# Fitting a minibinder to a bacterial four-helix bundle

This site on a bacterial four-helix bundle protein posed a mixed chemical problem. Aromatic and aliphatic side chains lay among charged residues and exposed loop backbone, so a binder had to cover nonpolar surface while leaving polar groups with water or a hydrogen-bonding partner.

Target sequence: MNKSINDLEIYREAMRIGEVIWDLVADWPFFAKDTVGRQVVRAADSIAANLSEGYGRYHFKENQKFCYYSRGSAQETQTWIEKSVRRNLIPDDAARDLYCDLDTFMKRLNAYIRSIGPVDSDTND

Starting minibinder, 67 residues: MKKKKELLKELYKKKFDVNFELVKALEEGFRNNPDFSEKDVEKIFKQFDKEKKELEKQIEKVEKEGQ

Backbone model:
Amino acid sequence: MNKSINDLEIYREAMRIGEVIWDLVADWPFFAKDTVGRQVVRAADSIAANLSEGYGRYHFKENQKFCYYSRGSAQETQTWIEKSVRRNLIPDDAARDLYCDLDTFMKRLNAYIRSIGPVDSDTND
Amino acid sequence: MKKKKELLKELYKKKFDVNFELVKALEEGFRNNPDFSEKDVEKIFKQFDKEKKELEKQIEKVEKEGQ
Repeated sequence: MNKSINDLEIYREAMRIGEVIWDLVADWPFFAKDTVGRQVVRAADSIAANLSEGYGRYHFKENQKFCYYSRGSAQETQTWIEKSVRRNLIPDDAARDLYCDLDTFMKRLNAYIRSIGPVDSDTND
Repeated sequence: MKKKKELLKELYKKKFDVNFELVKALEEGFRNNPDFSEKDVEKIFKQFDKEKKELEKQIEKVEKEGQ
């Protein structure tokens, strides 16, 4: 298998989202960093980390399992972003951009998950 | 002696390569069209269905041989 995971646009996007979250959290007051910050950074970084863990797995179901974990981490990240907005830690415009990015990421991830699985039995066209 | 293992290795490599080409086609679709729909996604998948299905059948056949 010669294709690097860095050739995958969803992986690069997951890595970028993690960096955006890191940069937002880096300047938070200590209490916020130590509570919400730990959670949102861990969730956001898990998006890419789970893709990496599944990538190159010999059996596609193993890869798909980690892709589902990545999708779950993306959803968790959205929850922590909402909490951060309510706690005045993330501006509304940055939150909207991140929500949009995560929604787009999950749409692309769903297509990716399907692409690594077997062909749909309804292919009689 | 190790013919089955070598054949499966080659078939899975080809499956990975076809899947990667499918992924690249999907990426191009999403990149070039902000309104890329489920219908558009389905069209891309159909371009690869025949080759993917044939590889799946070959892998299944080889896995059953020499049991």

All structures and outcomes here were computed, by predicting each complex and evaluating its interface, rather than measured. Each variant was compared with the parent sequence, the best design at that point. Residues belong to the binder unless assigned to the target.

## 1. Position 19

The first variant had leucine in place of Asn19, a first-helix residue that only grazed target Ser115. The mutation was predicted to be beneficial and entered the parent sequence.

Leu19 packed against target Phe60, Ser115 and Ile116, while binder Tyr12, Lys15 and Phe16 also gained contact with target Phe60. Replacing a polar amide with a branched hydrocarbon probably helped a hydrophobic cluster form around that ring.

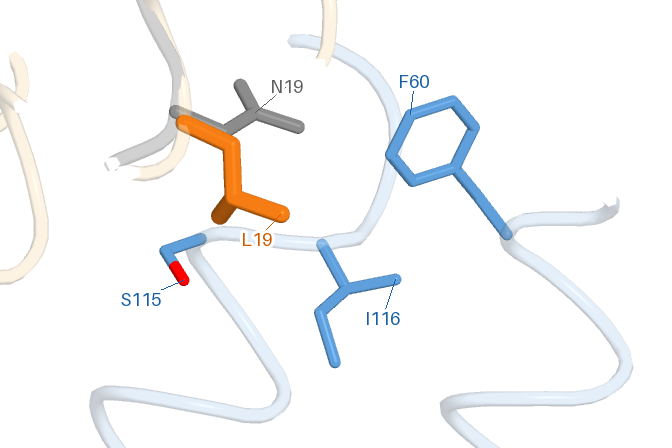
Leucine (orange) in place of Asn19 (gray), with target Phe60, Ser115 and Ile116 (blue). Only one of the repeated predictions is pictured each time, with dashes for its possible hydrogen bonds; some don't hold up in repeat predictions, and the text doesn't count them.

## 2. Position 15

Tyrosine was tried in place of Lys15, which lay against target Phe60 from the first helix. The calculation strongly disfavored it.

Tyr15 still touched that ring, but the binder shifted, separating Tyr12 from target Phe60 and binder Phe16 from target Lys3 and Tyr55. A rigid ring may have fitted poorly where flexible lysine could adapt.

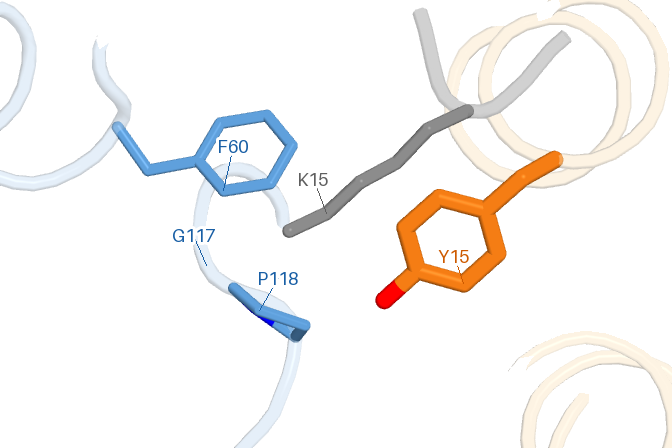
Tyrosine in place of Lys15, with target Phe60, Gly117 and Pro118.

## 3. Position 19

Next came histidine in place of Leu19, which bridged target Phe60, Ser115 and Ile116. This was predicted to be deleterious.

His19 hydrogen-bonded to the side chain and backbone of target Ser115, but it lost target Phe60, as did binder Tyr12 and Lys15. The new bonds apparently could not repay the lost hydrophobic packing.

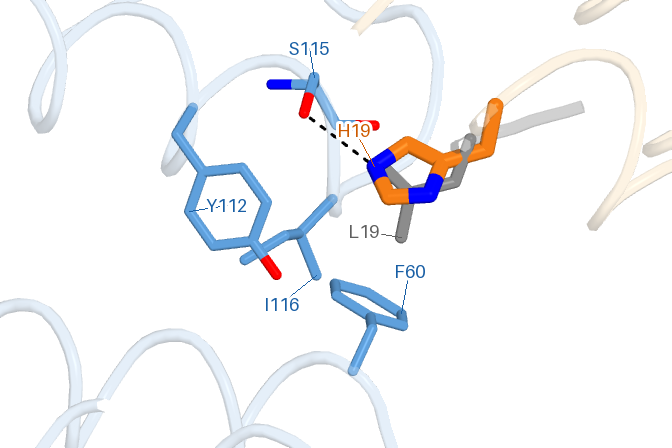
Histidine in place of Leu19, with target Phe60, Tyr112, Ser115 and Ile116.

## 4. Position 12

Phenylalanine in place of Tyr12 removed a hydroxyl from a first-helix residue touching target Phe60. The variant was disfavored by the calculation.

Phe12 met both Tyr58 and Phe60 of the target, so the contacts did not explain the decline.

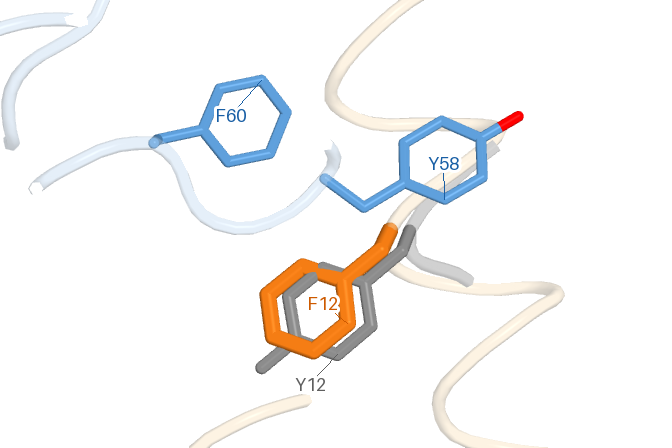
Phenylalanine in place of Tyr12, with target Tyr58 and Phe60.

## 5. Position 49

Lysine in place of Asp49 reversed a second-helix charge beside target Val119. The predicted effect was deleterious.

Lys49 kept that contact, and Lys53 gained a salt bridge to target Asp120. However, binder Tyr12 and Lys15 left target Phe60, and binder Phe16 traded target Lys3 for Met1. These distant losses may have outweighed the new ion pair.

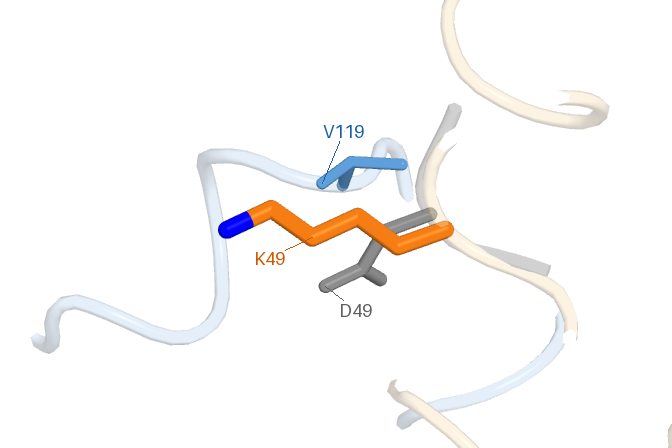
Lysine in place of Asp49, with target Val119.

## 6. Position 45

This variant carried leucine in place of Phe45, which rested on target Arg114 and Ser115 from the second helix. It was predicted to be neutral and was not kept.

Leu45 reached the same residues, suggesting that a ring was not essential. Val41 gained target Ala111, while binder Tyr12, Lys15 and Phe16 lost target Phe60, so such losses did not always bring a net penalty.

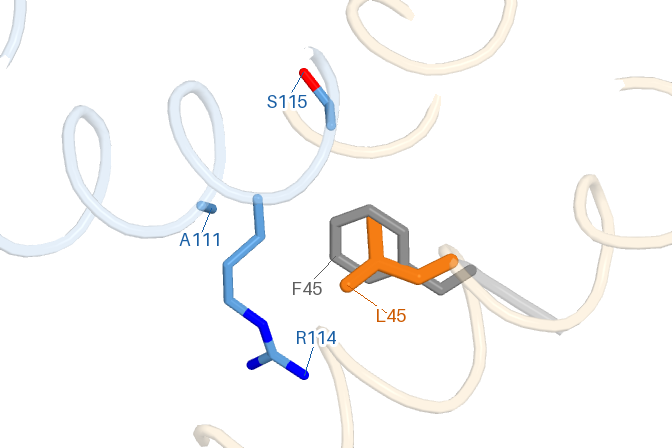
Leucine in place of Phe45, with target Ala111, Arg114 and Ser115.

## 7. Positions 20 and 53

Tyrosine in place of Phe20 was paired with glutamine in place of Lys53. Phe20 had covered target Lys3, Asp7 and Leu8, while binder Lys53 had touched target Val119. The calculation disfavored the pair.

Tyr20 retained only target Lys3, and Gln53 had no lasting partner. Both helices lost packing, so either mutation could have been responsible.

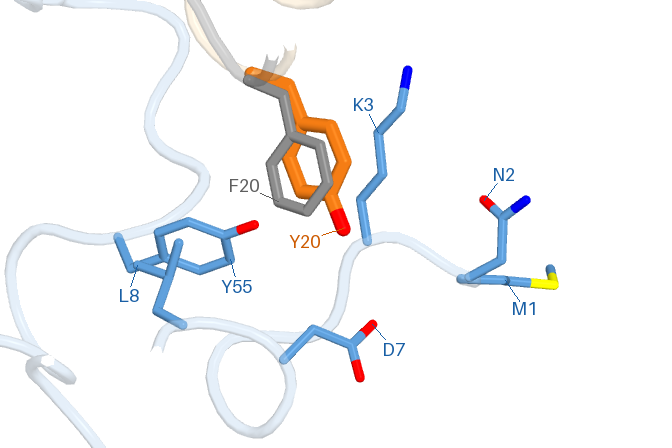
Tyrosine in place of Phe20, with target Lys3, Asp7, Leu8 and Tyr55.

## 8. Positions 30 and 45

Leucine in place of Phe30 accompanied tyrosine in place of Phe45. The former ring had contacted target Arg108 and Ala111, and the latter target Arg114 and Ser115. Together they were predicted to be strongly deleterious.

The binder could not be placed reliably, leaving the new contacts unknown. A smaller side chain at one site or a buried hydroxyl at the other might have been costly.

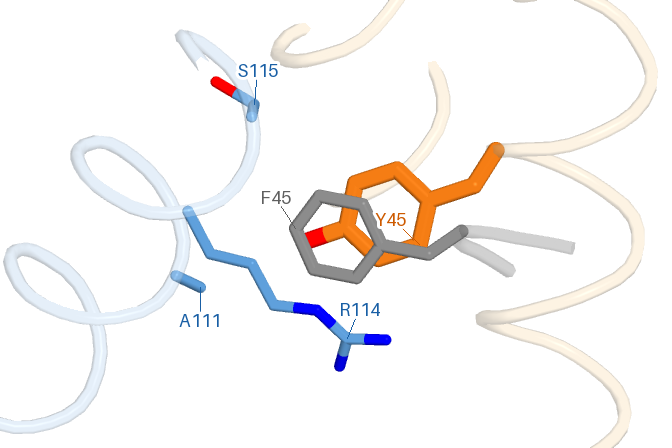
Tyrosine in place of Phe45, with target Ala111, Arg114 and Ser115.

## 9. Positions 37 and 49

Tyrosine in place of Ser37, a loop residue without stable target contact, came with methionine in place of Asp49, which touched target Val119. This variant was heavily disfavored by the calculation.

Its modelled binding arrangement was too uncertain to explain the result or implicate either mutation.

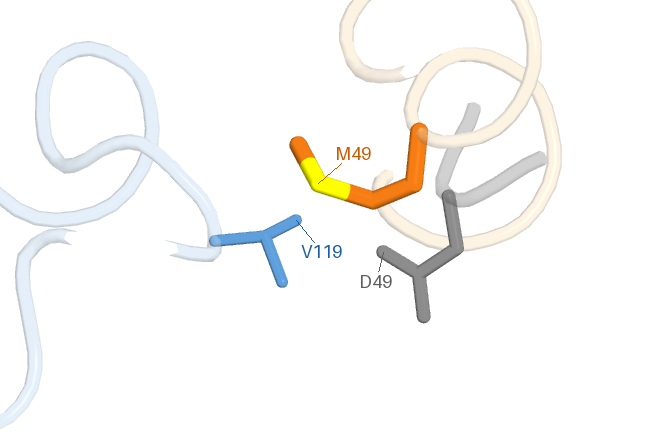
Methionine in place of Asp49, with target Val119.

## 10. Positions 36 and 37

The loop received glutamate in place of Phe36 and glutamine in place of Ser37. Neither original residue had consistently touched the target. The calculation favored the pair, and both joined Leu19 in the parent sequence.

The new residues also lacked steady contacts, and Leu26 lost target Ala111, so the interface offered no explanation. A more polar loop may have better suited the solvent or the arrangement of the helices.

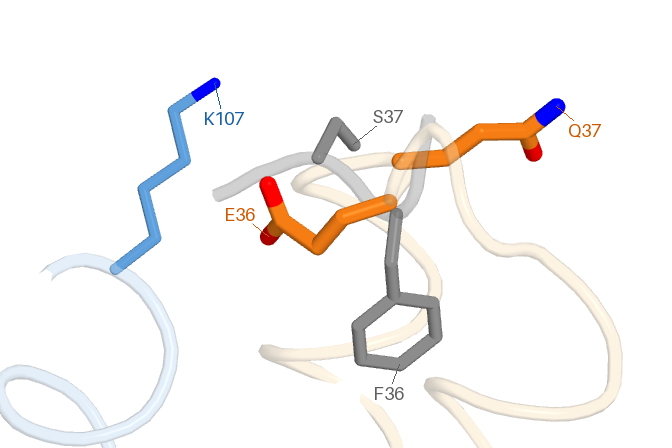
Glutamate in place of Phe36 and glutamine in place of Ser37, with target Lys107.

## 11. Position 15

The new parent sequence received tyrosine in place of Lys15, which still contacted target Phe60. The mutation was predicted to be deleterious.

Tyr15 merely brushed target Gly117 and Pro118. Binder Tyr12 and Phe16 lost target Phe60, and binder Asp17 lost its salt bridge to target Lys3. Despite some contacts gained elsewhere, the ring again seemed to unsettle its neighbors.

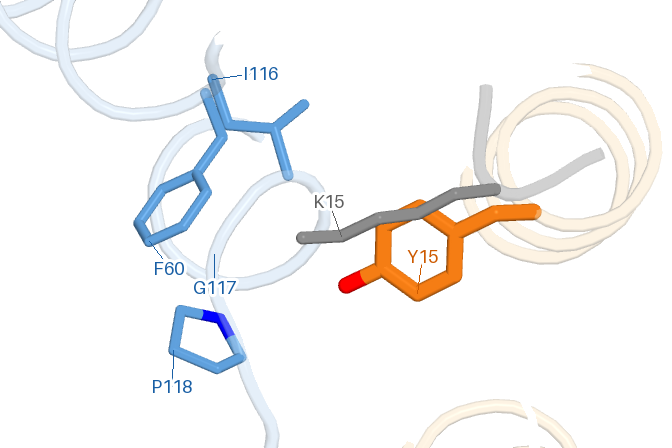
Tyrosine in place of Lys15, with target Phe60, Ile116, Gly117 and Pro118.

## 12. Position 16

Histidine was put in place of Phe16, whose ring reached from the first helix to target Lys3, Tyr55, Gly56 and Phe60. The calculation disfavored the change.

His16 touched target Met1 and Lys3 and hydrogen-bonded to target Tyr55, but no longer reached target Gly56 or Phe60. The smaller, more polar ring probably covered this aromatic patch less well.

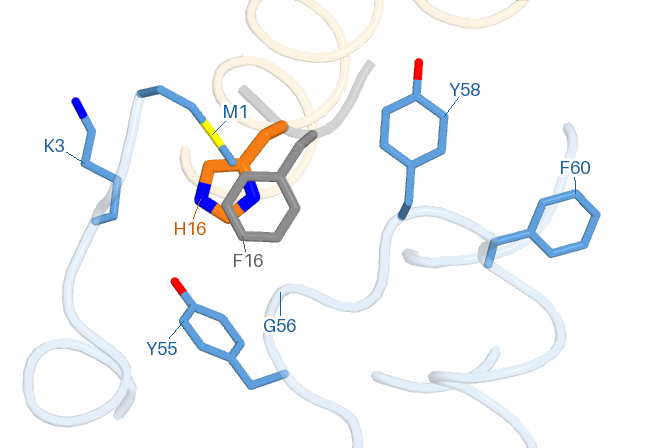
Histidine in place of Phe16, with target Met1, Lys3, Tyr55, Gly56 and Phe60.

## 13. Position 19

Histidine in place of Leu19 was tested with the altered loop, the leucine still spanning target Phe60, Ser115 and Ile116. A deleterious effect was predicted.

His19 hydrogen-bonded to target Ser115 and kept target Ile116, but binder positions 12, 15, 16 and 19 all lost target Phe60. This supported the idea that leucine held the cluster together.

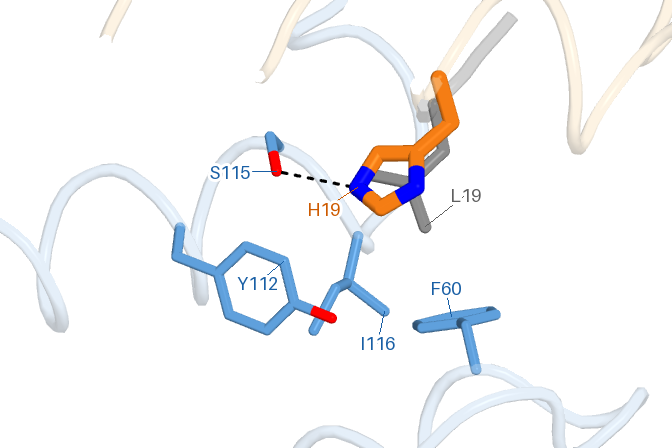
Histidine in place of Leu19, with target Phe60, Tyr112, Ser115 and Ile116.

## 14. Positions 12 and 56

This variant combined phenylalanine in place of Tyr12 with valine in place of Glu56. Tyr12 had touched target Tyr58 and Phe60. Glu56, on the second helix, had lain against target Pro118 and hydrogen-bonded to the backbone of target Val119. The combination was predicted to be strongly deleterious.

Phe12 kept only target Tyr58, and Val56 made no steady contact. Valine's side chain cannot hydrogen-bond, which plausibly added to the penalty seen earlier with Phe12 alone.

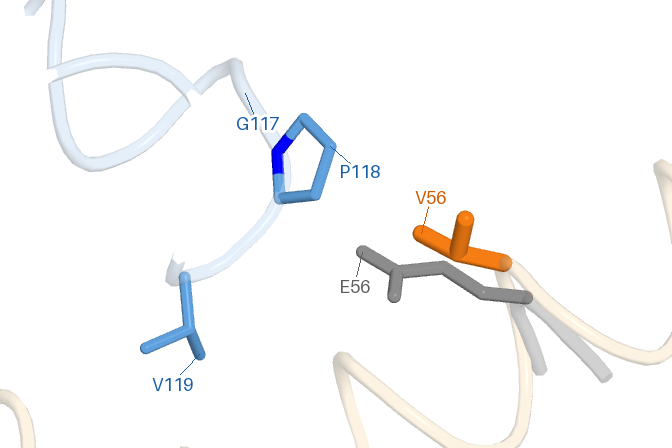
Valine in place of Glu56, with target Gly117, Pro118 and Val119.

## 15. Positions 16 and 41

Histidine in place of Phe16 was joined by alanine in place of Val41. Phe16 had contacted target Lys3, Tyr55, Gly56 and Phe60, whereas binder Val41 had no regular partner. The variant was disfavored by the calculation.

His16 hydrogen-bonded to target Tyr55 and kept target Phe60 but lost its other contacts, while Ala41 stayed unengaged. Histidine alone had also been disfavored, so it may have accounted for the result.

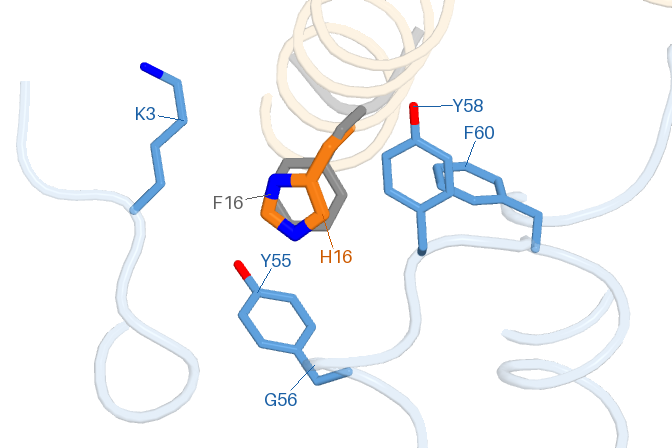
Histidine in place of Phe16, with target Lys3, Tyr55, Gly56 and Phe60.

## 16. Positions 13 and 38

Glutamine in place of Lys13 and aspartate in place of Glu38 changed helical residues without persistent target contacts. The predicted effect was neutral, and the parent sequence stood.

Gln13 gained a hydrogen bond to target Tyr58, while Asp38 found no partner. An exposed hydrogen bond may have added little because water could serve equally well.

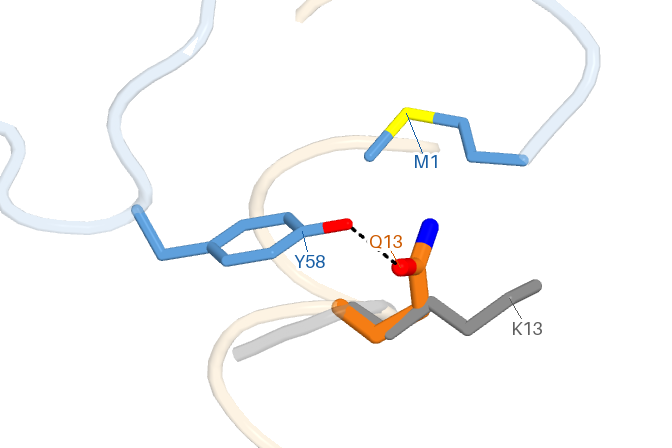
Glutamine in place of Lys13, with target Met1 and Tyr58.

## 17. Positions 15 and 43

Tyrosine in place of Lys15, a neighbor of target Phe60, was combined with arginine in place of Lys43, which had no stable target contact. The calculation strongly disfavored this variant.

Tyr15 only skimmed target Ile116, Gly117 and Pro118, and binder Arg43 remained unengaged. Tyr12 lost target Phe60, and binder Phe16 lost target Lys3 and Tyr55. The pattern resembled earlier Tyr15 variants, although arginine may have contributed.

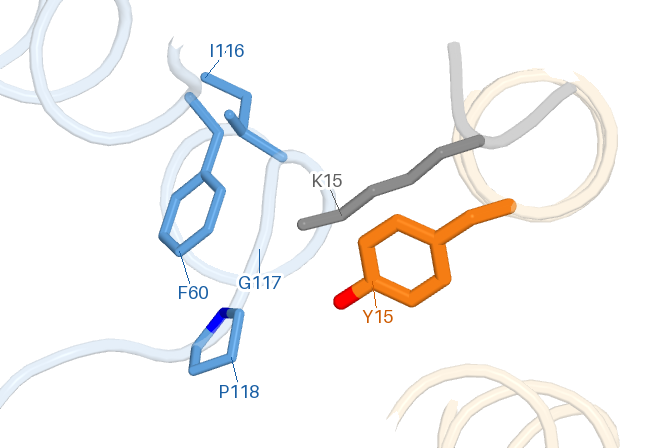
Tyrosine in place of Lys15, with target Phe60, Ile116, Gly117 and Pro118.

## 18. Position 27

Phenylalanine was tried in place of Glu27, a first-helix residue that hydrogen-bonded to the backbone of target Glu9 while lying near its negative charge. The mutation was predicted to be highly deleterious.

No dependable model of the complex emerged. The hydrogen bond may have mattered more than the repulsion, or the bulky ring may not have fitted.

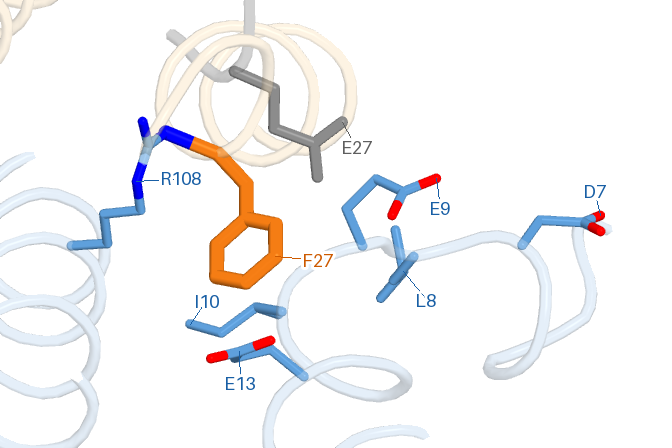
Phenylalanine in place of Glu27, with target Leu8, Glu9, Ile10 and Arg108.

## 19. Position 12

Leucine in place of Tyr12 removed a ring that rested on target Tyr58 and Phe60. The calculation found it neutral, and it was not carried forward.

Leu12 kept both partners and Phe16 gained target Arg57, while binder Asp49 and Lys52 lost target Val119. Because leucine was tolerated, a need for tyrosine's hydroxyl could not readily explain phenylalanine's penalty.

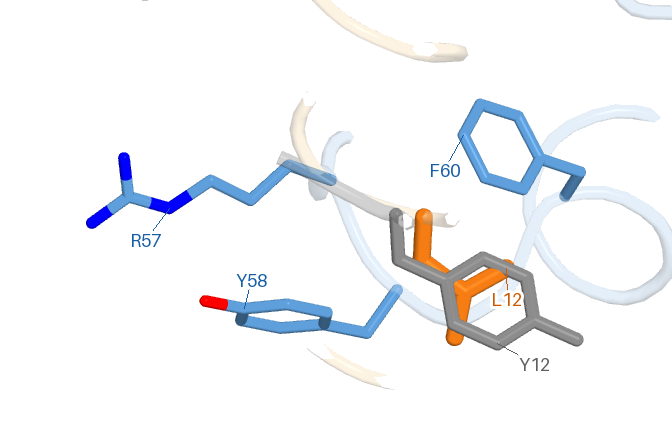
Leucine in place of Tyr12, with target Arg57, Tyr58 and Phe60.

## What this target wants from a binder

The best design was variant 10, carrying Leu19, Glu36 and Gln37. The calculation strongly favored it over the start, and its interface was confidently predicted.

Final sequence: MKKKKELLKELYKKKFDVLFELVKALEEGFRNNPDEQEKDVEKIFKQFDKEKKELEKQIEKVEKEGQ

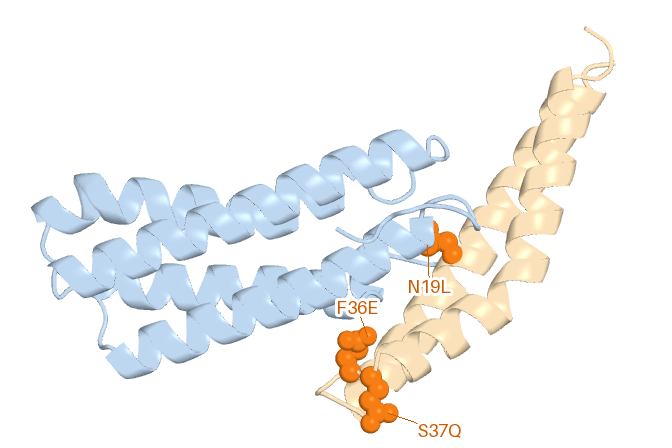
The final complex, with the target pale blue, the binder pale orange and side chains differing from the start as orange spheres.

The predictions favored nonpolar packing around target Phe60, with leucine at binder position 19, phenylalanine at 16, flexible lysine at 15, and tyrosine or leucine at 12. Position 45 accepted phenylalanine or leucine against target Arg114 and Ser115. Binder Phe20 and Phe30 extended the packing, although they were changed only alongside other residues.

Polar contacts flanked this core. Glu27 and Glu56 bonded to the target backbone, as did the untested Lys24 and Lys52. Asp17, Arg31 and Glu42, also untested, formed salt bridges with target Lys3, Glu9 and Arg114, respectively. In the binder's loop, Glu36 and Gln37 were favored as a pair.

The predictions argued against tyrosine at 15, phenylalanine at 12, lysine at 49 and hydrophobic replacements for Glu27 or, less certainly, Glu56. At 16 and 19, they favored keeping hydrophobic coverage over trading it for histidine's hydrogen bonds.